Scientist: The target is glutaredoxin 2 from Jonesia: MAASDALVVLYSRSTCPLCDDARATVERVCRDVGATWTEILIDDSPSLIAAFGEYVPVVEVGGVQQGFWHIDSQRLRRAVERSQPGG

The starting nanobody, numbered sequentially along its chain, is: QVQLVESGGGLVQAGGSLRLSCAASGISVSNNPMAWYRQDPGKQRALVARIKIDGSLVYDDSVKGRFTISRDNAKNTVHLQMNSLKPEDTAVYYCNALSKEEHYFYWGQGTQVTVSS

Backbone model:
């Protein structure tokens, strides 16, 4: 079991103007609350492109997609805190 | 407050049909992309069908030709017509809205579809 075990997943593409800001938000929030996270590039997955290609960056917490394009840090923090053990 | 309420799930024999409905409030089905997702135990939610604002449609390959997504703008509802059902279609189905204003995914509570052989 590799990166798919992370609590937070950022879906991105290799050419993605909004992804740098989203990555920074995910990194900061996850660092602040002590959550694991990973990034998945969708470029080679037809199914992920169909689902998320127009909406990257997409942030998912605990298997449930939360936000897209401009990631709201407060909403992300709340979703992560609700999904953490002990949280 | 956005609410999405699914209905229409149930038990059906293979080869049968079901029609799922999603009643939306607090969000417009005509102004935001709407979708149906499914979730299998232990897996992430996966797209089944989406209807975009312009009316264009996206389907997962496994359901093409069998499922049809549609919306009724006047009633603010979205539907999934599920024909030629297979046991592999058994899952919890979720109505989903992408709020373009808030950049956020909204989800219903889900409705169980069970297809017996």
């Amino acid at each position: 079991m590799a990166a798919s075990d992370a609590l937070v997943v950022l879906y991105s593409r290799s050419t993605c103007p909004l992804c740098d800001d989203a990555r920074a938000t995910v990194e900061r929030v996850c660092r602040d609350v002590g959550a694991t996270w990973t990034e998945i590039l969708i470029d080679d997955s037809p199914s992920l492109i169909a689902a998320f290609g127009e909406y990257v960056p997409v942030v998912e917490v605990g298997g449930v997609q939360q936000g897209f394009w401009h990631i709201d840090s407060q909403r992300l923090r709340r979703a992560v805190e609700r999904s953490q053990p002990g949280g | 407050q956005v609410q999405l309420v699914e209905s229409g799930g149930g038990l059906v024999q293979a080869g049968g049909s079901l029609r799922l409905s999603c009643a939306a409030s607090g969000i417009s089905v005509s102004n935001n992309p709407m979708a149906w997702y499914r979730q299998d135990p232990g897996k992430q939610r996966a797209l089944v069908a989406r209807i975009k604002i312009d009316g264009s449609l996206v389907y997962d390959d496994s359901v093409k030709g069998r499922f049809t997504i549609s919306r009724d703008n006047a009633k603010n509802t979205v539907h999934l017509q599920m024909n030629s059902l297979k046991p592999e279609d058994t899952a919890v189905y979720y109505c989903n809205a992408l709020s373009k204003e808030e950049h956020y995914f909204y989800w219903g509570q889900g409705t169980q579809v069970t297809v017996s052989s």

Colleague: All structures and outcomes here come from computation, not experiment.

Scientist: The binder's K52, in CDR2, forms a salt bridge with the target's E54. Would you call K52N a stronger or weaker binder?

Colleague: Stronger, by prediction, so it becomes the running best. N52 gives up the bridge and only grazes the target's Y55. However, the binder's R45 gains backbone hydrogen bonds to target G63 and Q65, and its R50 gains one to the backbone of target A50. The shorter side chain may let the binder settle more closely.

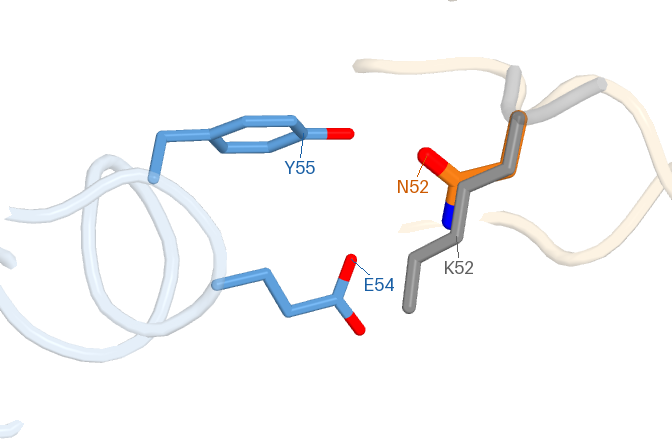
K52N near target E54 and Y55, with the old side chain gray, the new one orange and target residues blue. Throughout, dashed lines are the polar contacts of just the one model drawn; some don't hold up in repeat predictions, and the text doesn't count them.

Scientist: In the binder's CDR3, Y104 rests against target Q66 and R75. F105 lies on target V58 and Q65 through F68, and forms a backbone hydrogen bond with Q66. Which way does Y104I+F105S shift affinity?

Colleague: Sharply downward, as modelled, with no reliable bound arrangement. Serine probably cannot cover the surface beneath the phenyl ring, though either replacement could contribute.

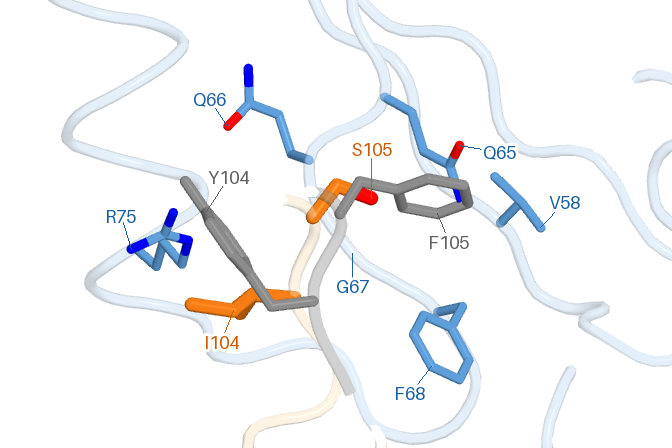
Y104I+F105S with target V58, Q65 through F68, and R75.

Scientist: The binder's R50 hydrogen-bonds to the backbone of target A50 and A51, while its Y106 just brushes target R75. Does R50V+Y106Q make a weaker binder?

Colleague: Yes, a far weaker one is predicted, and its placement is uncertain. Valine's side chain cannot donate hydrogen bonds, which makes it the likelier cause, but Y106 could also support the shape of CDR3.

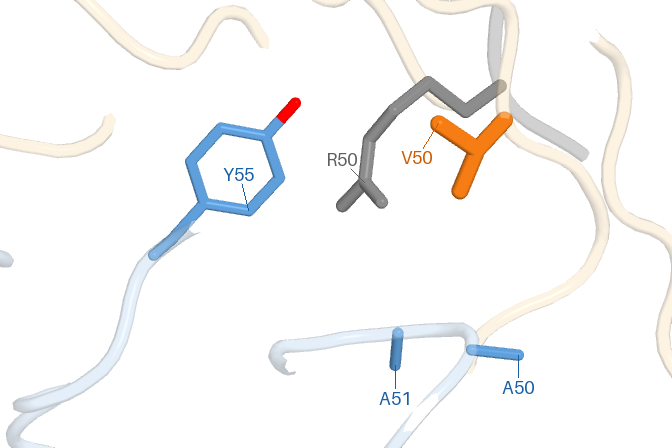
R50V with target A50, A51 and Y55.

Scientist: The binder's S30, in CDR1, has no lasting contact, and K100, in CDR3, leans on target W69. How does S30R+K100E compare with the running best?

Colleague: It outperforms it in predicted affinity, and both replacements carry forward. E100 keeps W69, adds contact with target Y55 and F68, and hydrogen-bonds to Y55. Unlike lysine, glutamate can accept a bond from a tyrosine hydroxyl. R30 still makes no steady contact, so E100 is the more plausible source, although the pair isn't separated.

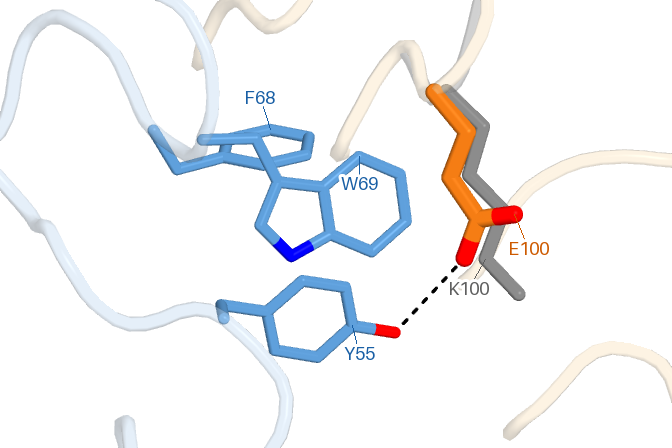
K100E with target Y55, F68 and W69.

Scientist: The binder's L98 sits against target Y55 and F68, and its Y104 against target Q66 and R75. Is L98V+Y104W stronger or weaker?

Colleague: Much weaker, according to the prediction. V98 keeps the same partners, W104 adds target G67, and binder H103 picks up target F68, while binder F105 loses G67. Those contacts hardly explain so large a drop. Tryptophan may crowd F105, or the shorter valine may fit less snugly.

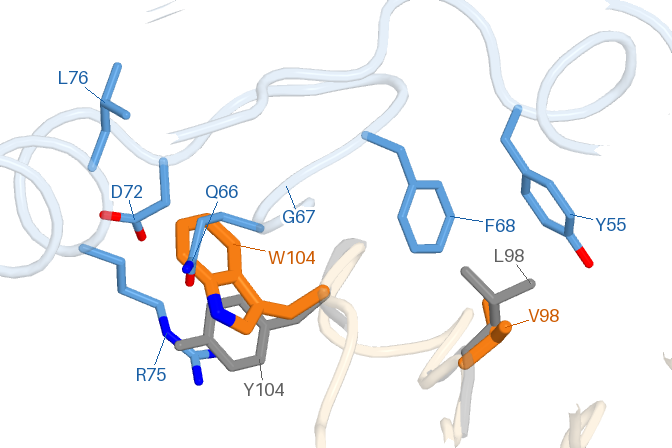
L98V+Y104W with target Y55, Q66 through F68, and R75.

Scientist: The binder's E100 hydrogen-bonds to target Y55 and touches Y55, F68 and W69. Predict the direction for E100Y.

Colleague: Neither direction; affinity is likely unchanged, and E100 stays. Tyrosine reproduces the hydrogen bond and the packing. That suggests this aromatic patch needs a partner that can reach and bond to Y55, with negative charge being optional.

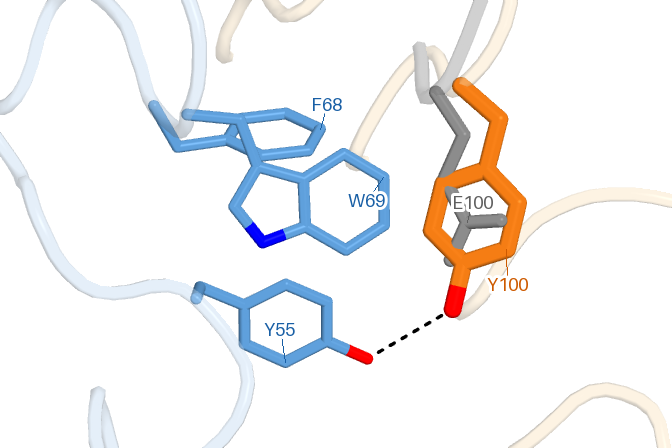
E100Y with target Y55, F68 and W69.

Scientist: The binder's Y104 and F105 together cover target V58, Q65 through F68, and R75. Does Y104R+F105R weaken binding?

Colleague: Yes, greatly, in the prediction, and no convincing complex emerges. Arginine at 104 would bring positive charge near the target's R75, and at 105 it would bury a charge against a largely nonpolar patch. Either could be costly.

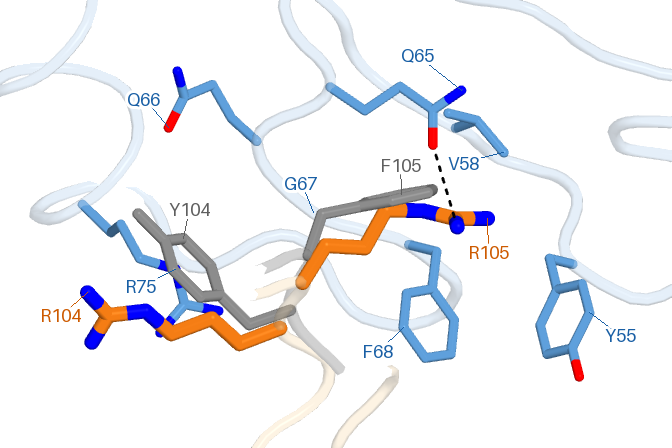
Y104R+F105R with target V58, Q65 through F68, and R75.

Scientist: In CDR2, the binder's N52 grazes target Y55, and its L57 has no persistent contact. How does N52D+L57I compare with the running best?

Colleague: It falls short in computed affinity. D52 sits near the like-charged target E54, I57 remains without steady contact, and binder E100 loses both its hydrogen bond and its packing with Y55. Repulsion may disturb this edge of the interface, but the isoleucine could matter too.

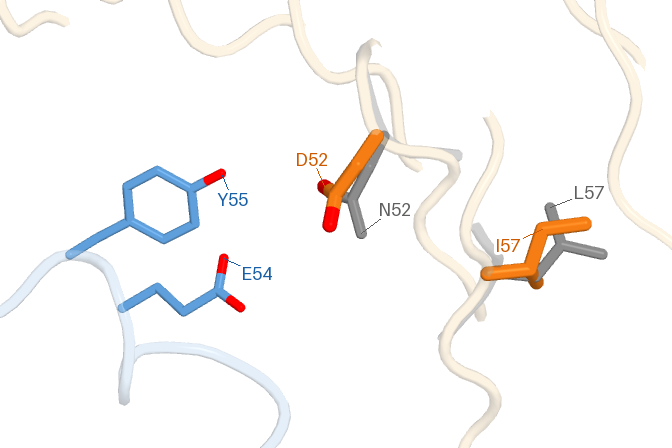
N52D+L57I with target E54 and Y55.

Scientist: The binder's F105 spans target V58 and Q65 through F68. Is F105M alone stronger or weaker?

Colleague: Weaker, as modelled. Methionine keeps target Q65, Q66 and F68, along with the backbone bond to Q66, but loses V58 and G67. Being hydrophobic seems insufficient here: a broad, flat ring covers this surface better than a narrow, flexible chain.

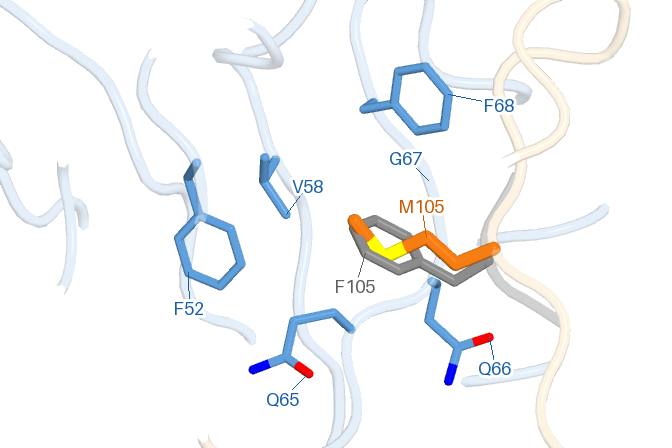
F105M with target F52, V58 and Q65 through F68.

Scientist: The binder's H103 touches target W69 and H70, and its backbone hydrogen-bonds to that of target F68. Binder Y104 contacts target Q66 and R75. Which way does H103G+Y104L move affinity?

Colleague: Upward; affinity likely rises, and this is the new running best. G103 keeps only the backbone bond, and L104 keeps only R75. The lost contacts don't explain the gain. Perhaps less bulk lets the loop lie more comfortably along the target's strand, but neither replacement can be credited alone.

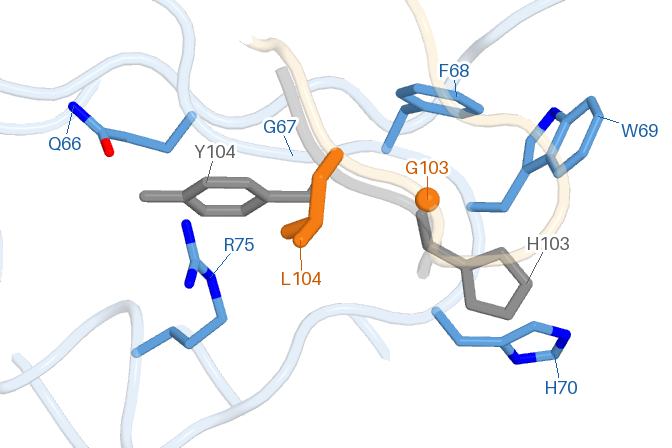
H103G+Y104L with target Q66 through H70, and R75.

Scientist: The binder's N52 still just skims target Y55. On this background, does N52D by itself make a weaker binder?

Colleague: Not weaker, just about equivalent in the prediction, so N52 stays. D52 also skims Y55, with no close approach to target E54 this time. Aspartate is therefore not always harmful here. The earlier drop may have depended on L57I or on the different CDR3.

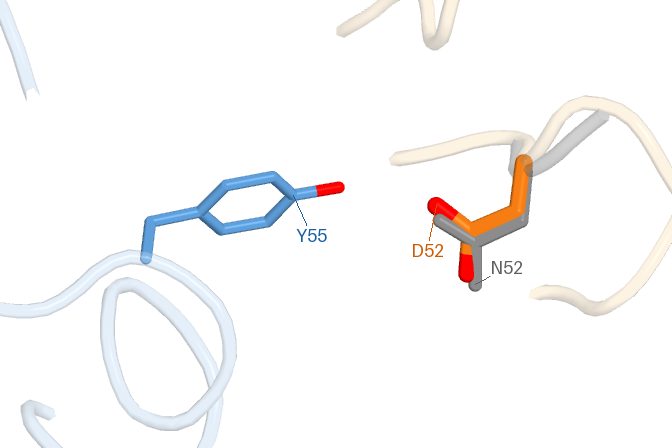
N52D with target Y55.

Scientist: The binder's G103 bonds to the backbone of target F68, and F105 now reaches target F52 as well as its earlier partners. How does G103L+F105V compare with the running best?

Colleague: It falls far short by prediction, with no dependable binding geometry. Valine is probably too short to stand in for the ring, and leucine might also strain the loop where glycine was flexible.

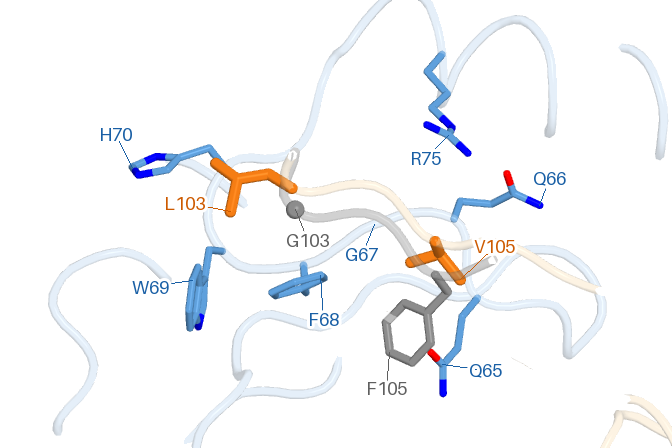
G103L+F105V with target Q65 through H70, and R75.

Scientist: The binder's own V58, in CDR2, makes only glancing contact with target A50. Would V58W be stronger or weaker?

Colleague: Neither; the prediction is comparable, and valine stays. W58 and binder L47 both settle against target A50. Binder Q44 trades contact with target E60 and G63 for a hydrogen bond to Y11, and binder R45 loses its backbone bond to G63. The gains and losses appear to cancel.

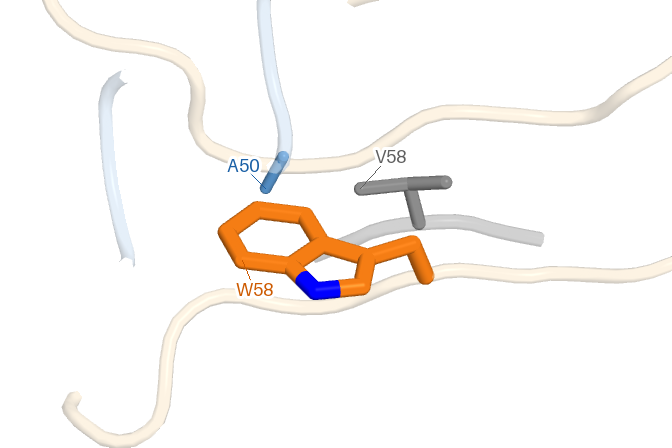
V58W with target A50.

Scientist: The binder's E100 now touches target Y55 and W69 and hydrogen-bonds to Y55, while G103 bonds to the target's F68 backbone. Predict the direction for E100T+G103N.

Colleague: Downward; affinity likely drops a long way. T100 contacts F68 and W69 but loses Y55. N103 keeps the backbone bond and adds W69, and binder Q44 gains a hydrogen bond to target Y11. Threonine may be too short to reach Y55, which glutamate and tyrosine both do, though losing glycine could also hurt.

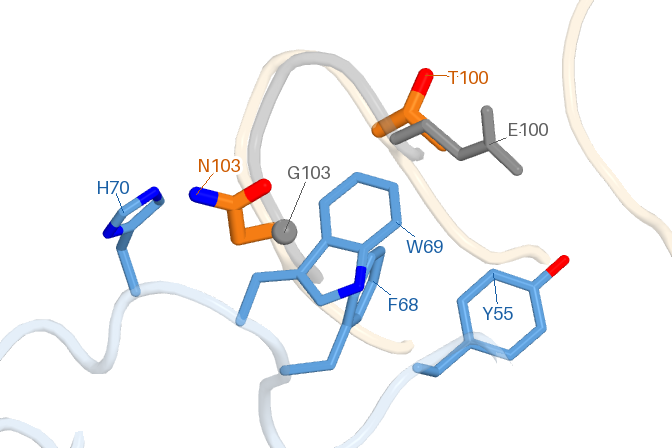
E100T+G103N with target Y55, F68, W69 and H70.

Scientist: The binder's F105 covers target F52, V58 and Q65 through F68. Does F105G make a weaker binder?

Colleague: Yes, it is expected to be far weaker, and it finds no trustworthy position on the target. This single replacement isolates the residue's importance. Glycine could still form the backbone bond to Q66, so the ring itself appears to be the anchor.

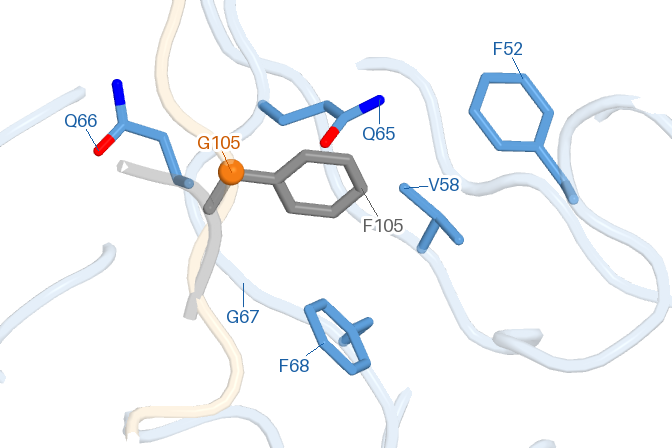
F105G with target F52, V58 and Q65 through F68.

Scientist: The binder's L98 lies against the rings of target Y55 and F68. How does the L98S mutant compare with the running best?

Colleague: It falls short in predicted affinity. S98 still touches both and adds a hydrogen bond to Y55, but binder E100 loses its hold on Y55, and binder F105 loses target F52. Leucine's nonpolar bulk probably helps organize this cluster, and a new hydrogen bond doesn't make up for it.

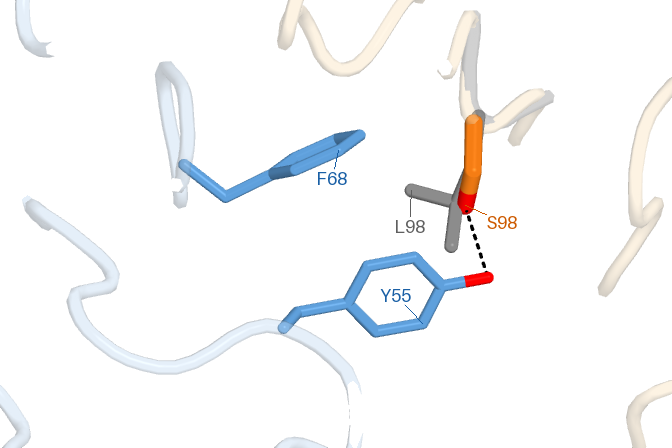
L98S with target Y55 and F68.

Scientist: Which design is best overall?

Colleague: The one carrying S30R+K52N+K100E+H103G+Y104L. It is predicted to bind far better than the start, with a confidently modelled interface: QVQLVESGGGLVQAGGSLRLSCAASGISVRNNPMAWYRQDPGKQRALVARINIDGSLVYDDSVKGRFTISRDNAKNTVHLQMNSLKPEDTAVYYCNALSEEEGLFYWGQGTQVTVSS

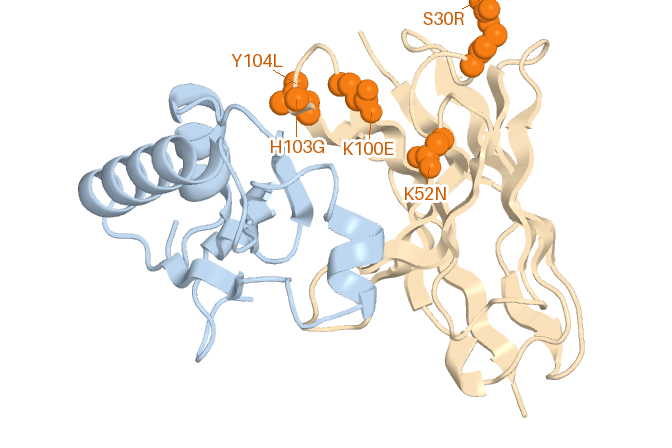
The final complex, with the target pale blue, the binder pale orange and side chains that differ from the start as orange spheres.

Scientist: What does this target want from a binder?

Colleague: Above all, the predictions favor phenylalanine at binder position 105, covering target F52, V58 and Q65 through F68. Backbone hydrogen bonds from binder G103, F105 and R45, plus W107's bond to the Q65 backbone, hold the binder along that stretch. Beside the target's Y55, they favor a nonpolar leucine at 98 and a far-reaching hydrogen-bond partner at 100, either glutamate or tyrosine.

They also prefer glycine with leucine at 103 and 104, as a pair, and asparagine over lysine at 52. Binder R50 looks worth keeping for its bonds to the backbone of target A50 and A51, though it is never changed alone.

The predictions argue against losing the ring at 105 or putting a small polar residue at 98. Less certainly, they discourage shortening 100 or placing tryptophan or arginine at 104. Extra contacts are not enough if they come at the expense of the fit around F105 and the target's Y55.